The starting design is a nanobody modelled against 5'-3'-deoxyribonucleotidase, with its binding loops laid across a helical patch and an adjoining loop of the enzyme. All the structures and binding effects described here are computed, and none has been measured.

Target sequence: MRILIDMDGVIADFDREFLQRWRKRHPDKFYVPLEERNTFYVKEQYPDELKPLVTEILLEPGFFRDMVPVPGAVDALIEMDARGFEVFICSSPLSAYKNSTLEKYEWVEKTLGFPWTKRVILTKDKTIVTGDFLIDDKPAITGVVKSPTWEHILYDRLYNRGTEKRRIAWDNWEEIFRNSSSIIKR

Starting nanobody: EVQLVESGGGVVQPGGSLRLSCAASGFPFDFYGMSWVRQAPGKGPEWVSRIRSSGKTRYYADSVKGRFTISRDNSKNTLYLQMNSLRPEDTALYYCARWIGRNLFEYSSSQGTLVTVSS

Backbone model:
Amino acid sequence: MRILIDMDGVIADFDREFLQRWRKRHPDKFYVPLEERNTFYVKEQYPDELKPLVTEILLEPGFFRDMVPVPGAVDALIEMDARGFEVFICSSPLSAYKNSTLEKYEWVEKTLGFPWTKRVILTKDKTIVTGDFLIDDKPAITGVVKSPTWEHILYDRLYNRGTEKRRIAWDNWEEIFRNSSSIIKR
Amino acid sequence: EVQLVESGGGVVQPGGSLRLSCAASGFPFDFYGMSWVRQAPGKGPEWVSRIRSSGKTRYYADSVKGRFTISRDNSKNTLYLQMNSLRPEDTALYYCARWIGRNLFEYSSSQGTLVTVSS
Repeated sequence: MRILIDMDGVIADFDREFLQRWRKRHPDKFYVPLEERNTFYVKEQYPDELKPLVTEILLEPGFFRDMVPVPGAVDALIEMDARGFEVFICSSPLSAYKNSTLEKYEWVEKTLGFPWTKRVILTKDKTIVTGDFLIDDKPAITGVVKSPTWEHILYDRLYNRGTEKRRIAWDNWEEIFRNSSSIIKR
Repeated sequence: EVQLVESGGGVVQPGGSLRLSCAASGFPFDFYGMSWVRQAPGKGPEWVSRIRSSGKTRYYADSVKGRFTISRDNSKNTLYLQMNSLRPEDTALYYCARWIGRNLFEYSSSQGTLVTVSS
């Protein structure tokens, strides 16, 4: 069973990193608290005059390298791999890719170890990647393949509620994949 | 750089108890599962116990179930192994490790902590 897993907002805590850097760089400006994040793109919750500053935060060196994991994510990836799932990290770099491509690999190596860097797939179109499941927080995943091989399971976030898709979080992922693995002993 | 420093080993009689500690630094401890591994003289490494990052889910080798208890204090970046009802076959050098997958353990460059169970 091949599981494709998104990076930002699923295993790497994008919103926390953004807000920490925003508050540090712009301590006197408007901000959206973590619990009030309700759009997939962070800039959509910021006034038009602040949107260029939002973009500048995302382009800062280290943004993608320095994120803390989403709670429970590291345990989940390691357990999935230990159960014999074929796990890949499937992520879309920024179009302004200079920092994000390298830093996503650096994040994986630092967080999960060097062998996991061999499980990274960077693409702007996830529909061309084969797999059984895609765990991704983006409400809709589109591309050149109209019927991708994978089922999109939404990683549970405020901004992707109200859809018919199955949902997952790292505290219940084992229930979603019950009967789909073998137990691997040391 | 990941650093794991074990302590609390010693010499104890059969049926005795010891509490091992593992001080962790150089990584965000509360996001990682942790394990204890032991190596008896002249033998290969043997997995002993594992605990998930939250501390709520614990696993044990059959040889230690009911006698050993793994725990962690994420506020102190510390992993523990309470060993009760110790037996001579528990004599080993004990290491803590970050759980990183099937048949893989990340060891620090530390020496571990020696547990000797003898009368």

Residues are numbered sequentially along each chain, without an antibody numbering scheme. In the binder's first loop, F31 rests on target V68, P69 and P71, while Y32 lies against target V74 and T111 and hydrogen-bonds to the T111 backbone. Binder G33 and S53 both hydrogen-bond to target D75. Binder R50 and R52 form salt bridges with target E79 and E174, respectively. In the third loop, W99 covers target I78, and R102 reaches target D81 and A82. Binder W47 meets target R186.

The first mutant combines Y32M and R52G, replacing the ring on target V74 and T111 and the arginine paired with target E174. The predicted effect is negative. No reliable pose emerges, so the new contacts are unknown. Losing both a hydrogen bond and a salt bridge is a plausible cause.

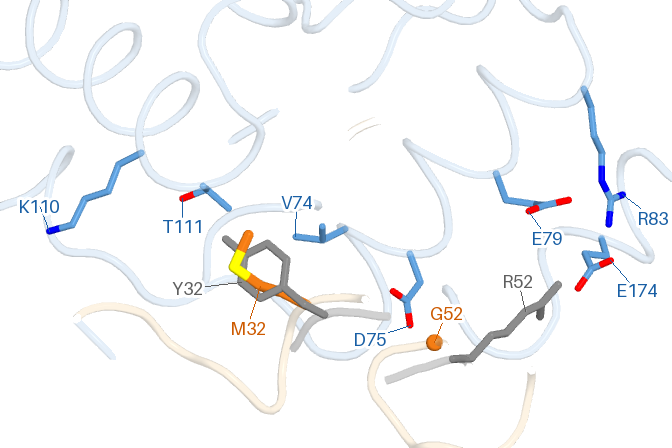
Y32M and R52G near target V74, T111 and E174, with old side chains in gray, new ones in orange and target residues in blue. In every panel, a dashed line is a polar contact in that particular model; some don't hold up in repeat predictions, and the text doesn't count them.

G33Y puts a large ring on the glycine whose backbone bonds to target D75. Its predicted effect is negative, and the binder cannot be placed with confidence. There may be too little room for tyrosine where the main chain comes so close to the target.

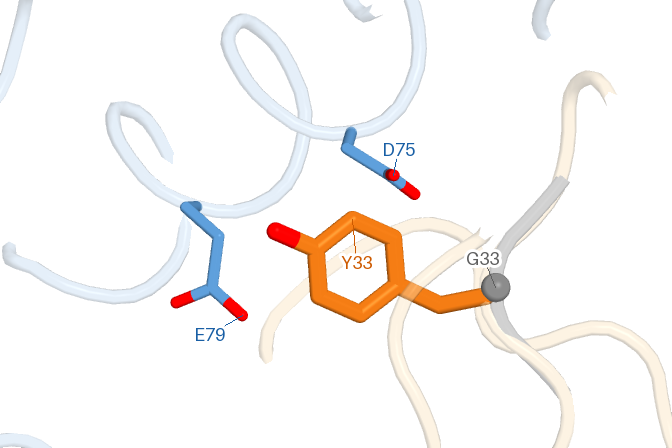
G33Y, laid onto the earlier design's pose, beside target D75 and E79.

G33E changes the same glycine, this time with G101I at a position that grazes target I78. Again the predicted effect is negative and the pose uncertain. Glutamate could crowd and repel target D75, although its share cannot be separated from that of the isoleucine.

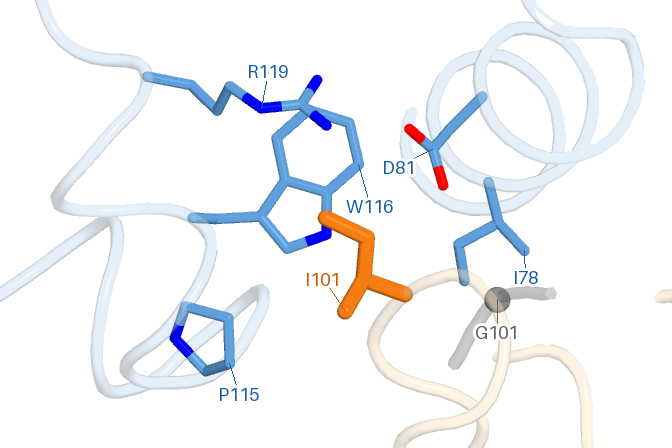
G101I with target I78, D81 and W116.

The next mutant carries R52K and L104N. Binder R52 pairs with target E174 but also lies near the positively charged target R83, while L104 has no lasting contact. Here the predicted effect is positive, and both substitutions are carried forward. K52 keeps the salt bridge and now leans on target D75, whereas N104 gains no steady partner. The smaller lysine may reach the acid with less repulsion from R83, but it is not tested alone.

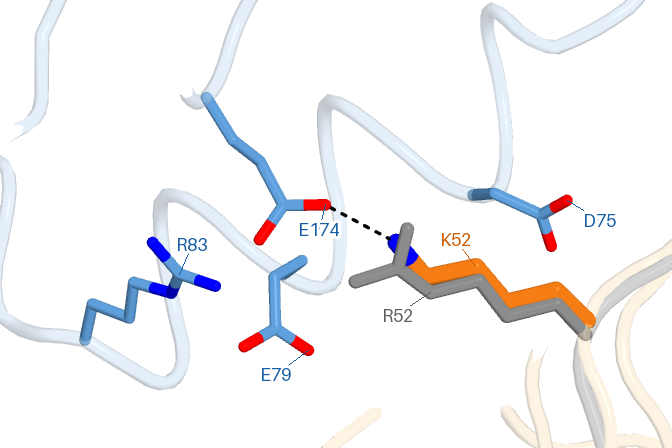
R52K among target D75, E79, R83 and E174.

On this new background, R50G removes the side chain paired with target E79, and S53K replaces the serine bonded to target D75. The predicted effect is strongly negative, with no trustworthy pose. Giving up polar contacts to both acids at once is the likely cost.

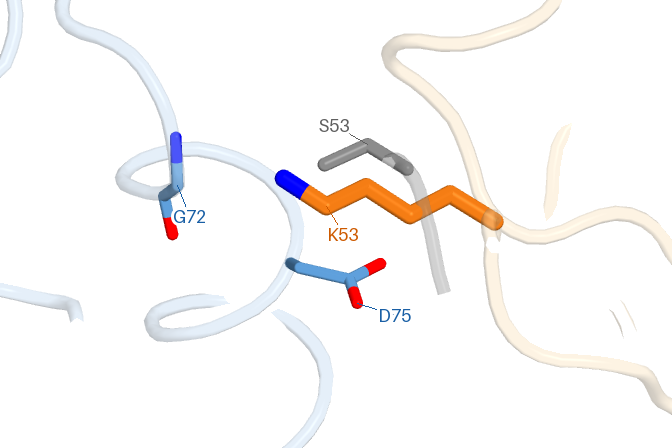
S53K beside target G72 and D75.

S54Y and R102I alter residues that, in the best design so far, only brush target D75 and A82, respectively. The pair has a negative predicted effect and leaves the binder's placement unresolved. Such light original contacts do not explain the loss.

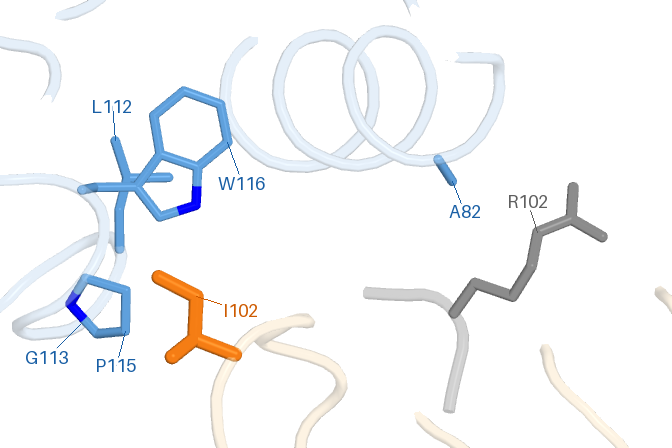
R102I, laid onto the earlier design's pose, near target A82, P115 and W116.

F105G strips the ring from a third-loop residue that has no stable contact with the target. The predicted effect is positive, so G105 joins the best design so far. Glycine makes no stable contact either, leaving the gain unexplained at the interface. It may let the loop settle more easily.

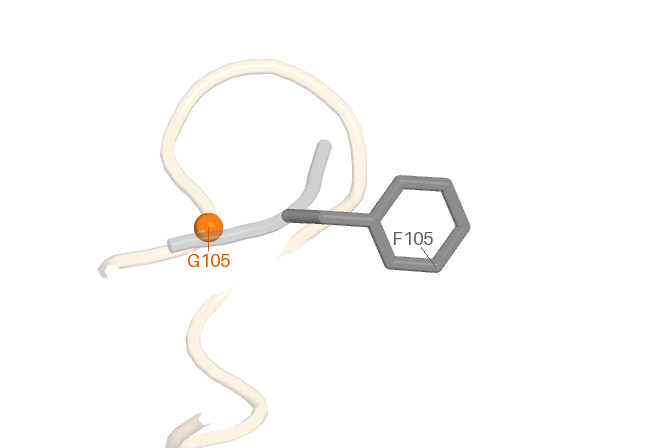
F105G, with no target residue close enough to be drawn.

P28L and N103P come next. Binder P28 at this stage sits against target V68, and N103 has no regular partner on the target. Together they give a positive predicted effect, and both are kept. L28 still lies on V68, and P103 remains without a steady contact. Leucine may fit the nonpolar valine better, or proline may stiffen the third loop in a useful shape.

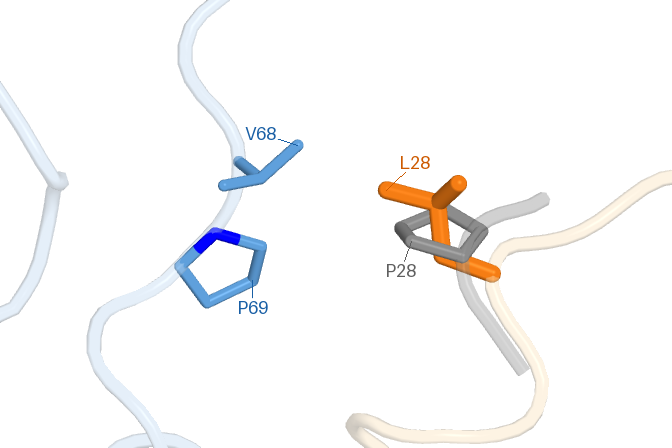
P28L beside target V68 and P69.

Y32H exchanges the tyrosine on target V74 and T111 for a smaller ring, while I100N changes a residue that skims target I78. The predicted effect is about neutral, and neither is adopted. H32 only grazes target V74, D75 and T111, without the hydrogen bond, and N100 still skims I78. The thinner contacts would suggest a loss, so one substitution may be offsetting the other.

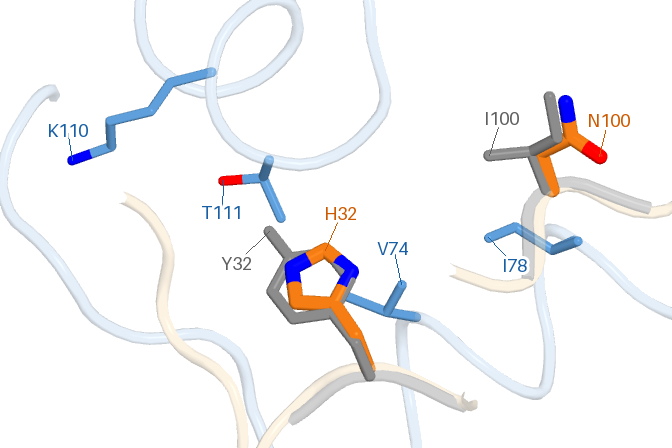
Y32H and I100N with target V74, I78 and T111.

Y32F removes only the hydroxyl, the group that lets this side chain bond to the backbone of target T111. This has a negative predicted effect. F32 still rests on target V74 and T111, but the hydrogen bond is gone. Because the substitution is made alone and the packing survives, it is good evidence that the bond matters in the model.

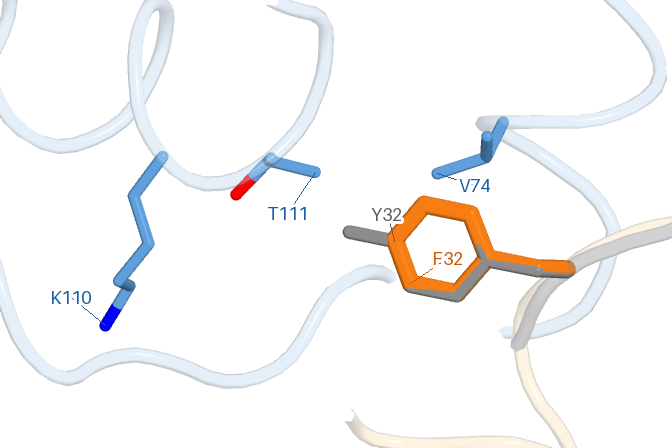
Y32F with target V74, K110 and T111.

Y32L and W99Y change two aromatic residues, the first on target V74 and T111 and the second on target I78. Their predicted effect is strongly negative. L32 makes only glancing contact with target V74, D75 and I78, while Y99 stays on I78. The lost packing and hydrogen bond at position 32 are the visible damage, though the smaller ring at 99 may contribute.

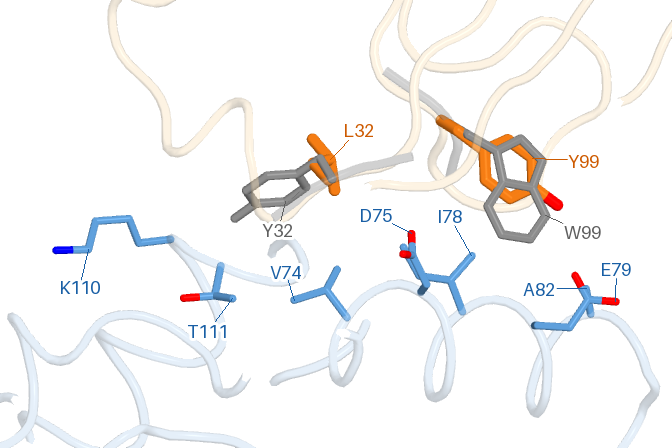
Y32L and W99Y with target V74, D75, I78 and T111.

G33S and S53N enlarge both binder residues that hydrogen-bond to target D75. The result is a large negative predicted effect. S33 keeps the backbone bond and adds one from its side chain, and binder W99 gains contact with D75, but N53 merely brushes target G72 and D75. Binder R50 also loses its salt bridge to target E79, and K52 no longer leans on D75. The extra bulk seems to disturb the surrounding network more than a new hydrogen bond can repay.

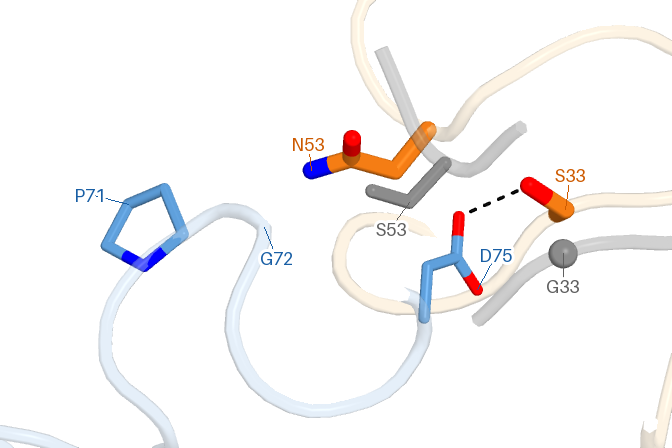
S53N and G33S around target P71, G72 and D75.

Y32F returns alongside G33A, taking the hydroxyl away from target T111 and adding a methyl group beside target D75. The predicted effect is sharply negative. A33 retains the backbone bond, but F32 now rests only on target V74, and binder K52 loses its packing against D75. Since Y32F alone costs less, even a methyl at position 33 appears to be hard to accommodate.

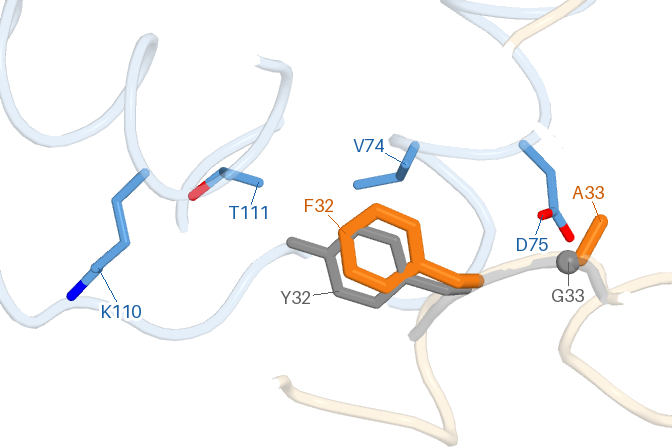
Y32F and G33A with target V74, D75 and T111.

S53H is paired with W99Y, changing the serine on target D75 and the tryptophan on target I78. For this mutant the predicted effect is strongly negative. Yet H53 keeps both kinds of hydrogen bond and presses against target G72 and D75, and Y99 still covers I78. The contacts do not account for the loss. Histidine may fit with strain, or tyrosine may bury less surface than tryptophan.

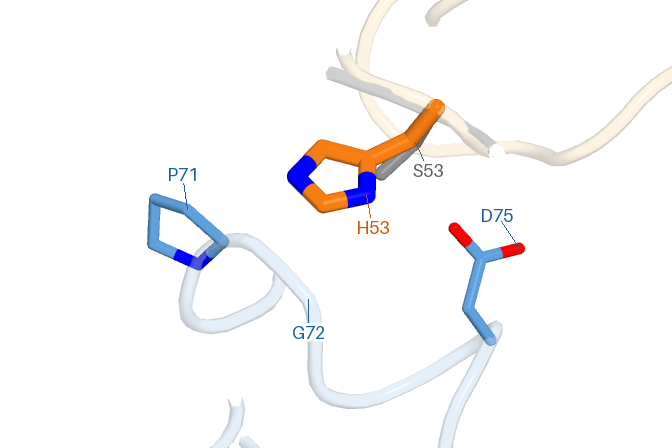
S53H beside target P71, G72 and D75.

F31L and K52N replace the ring on target V68, P69 and P71 and the lysine that meets target D75 and E174. A strongly negative predicted effect follows, with no dependable pose. Asparagine cannot form the salt bridge, and leucine offers the prolines no flat aromatic face, so either could be responsible.

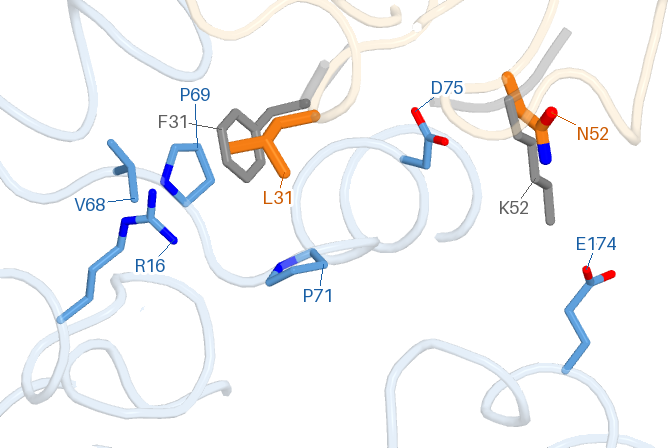
F31L and K52N with target V68, P69, P71, D75 and E174.

D30G is combined with I100N. Binder D30 has no persistent target contact, and I100 lightly touches target I78. The predicted effect is positive, and both substitutions are retained. G30 and N100 show the same contact pattern as their predecessors, so the cause is unclear. Glycine may relax the first loop, or asparagine may suit a position with little to pack against. A benefit from N100 would fit the neutral result with Y32H, but no mutant isolates it.

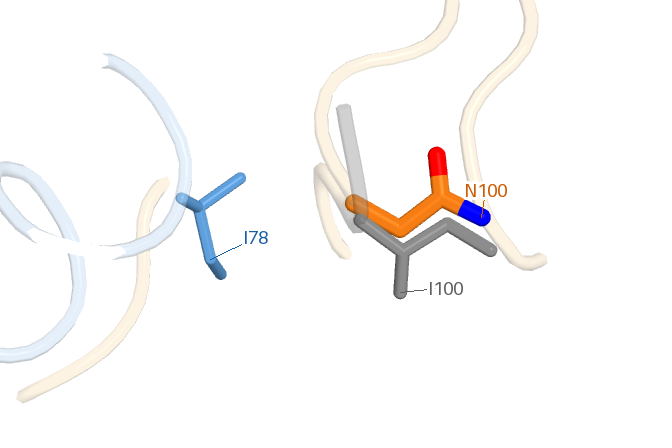
I100N beside target I78.

S53K is now tried alone, placing a positive charge where serine hydrogen-bonds to target D75. Its predicted effect is strongly negative, and no convincing pose is found. A lysine beside an aspartate sounds attractive, but this site probably depends on the short reach and geometry of serine.

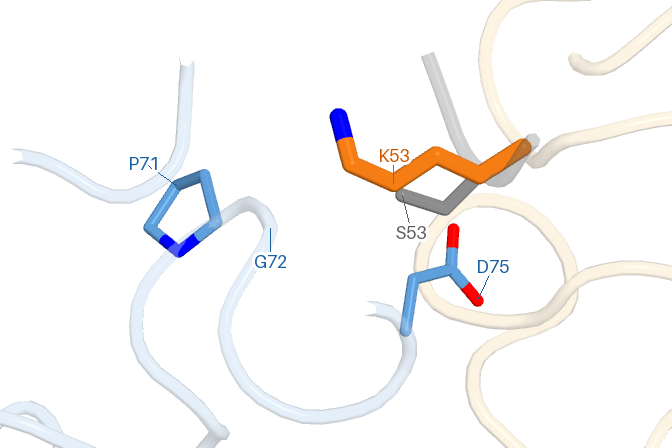
S53K with target P71, G72 and D75.

The best design overall carries P28L, D30G, R52K, I100N, N103P, L104N and F105G. Relative to the start, their combined predicted effect is strongly positive, and the interface is modelled with confidence.

Final nanobody: EVQLVESGGGVVQPGGSLRLSCAASGFLFGFYGMSWVRQAPGKGPEWVSRIKSSGKTRYYADSVKGRFTISRDNSKNTLYLQMNSLRPEDTALYYCARWNGRPNGEYSSSQGTLVTVSS

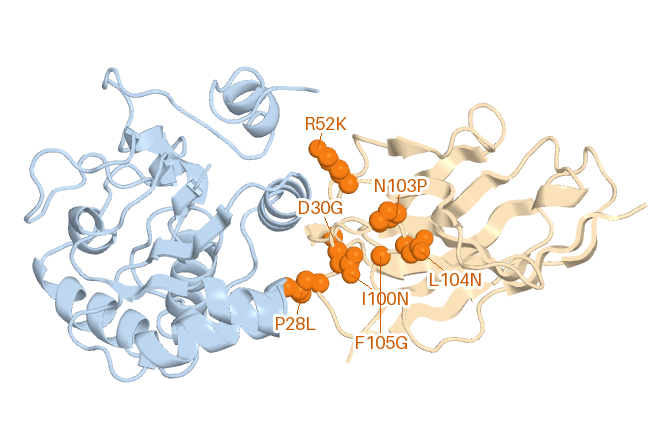
The whole final complex, with the target in pale blue, the binder in pale orange and the side chains that differ from the start as orange spheres.

Against this target, the predictions favor a binder that holds target D75 with small residues, glycine at 33 and serine at 53. They favor positive side chains nearby, R50 for target E79 and K52 for target E174. Nonpolar packing completes the interface: binder L28 and F31 lie on the target loop around V68, W99 lies on target I78 and E79, and Y32 lies on target V74 and T111 with its hydroxyl bonded to the backbone.

The main things to avoid are added bulk at binder positions 33 and 53 and the removal of the Y32 hydroxyl. Mutants that drop either salt bridge or shrink F31 or W99 also fare poorly, although those changes are seen only in pairs. The predicted gains come from mutants that preserve this core chemistry while changing its margins, at binder positions 28 and 30 and in the parts of the third loop that make little contact with the target.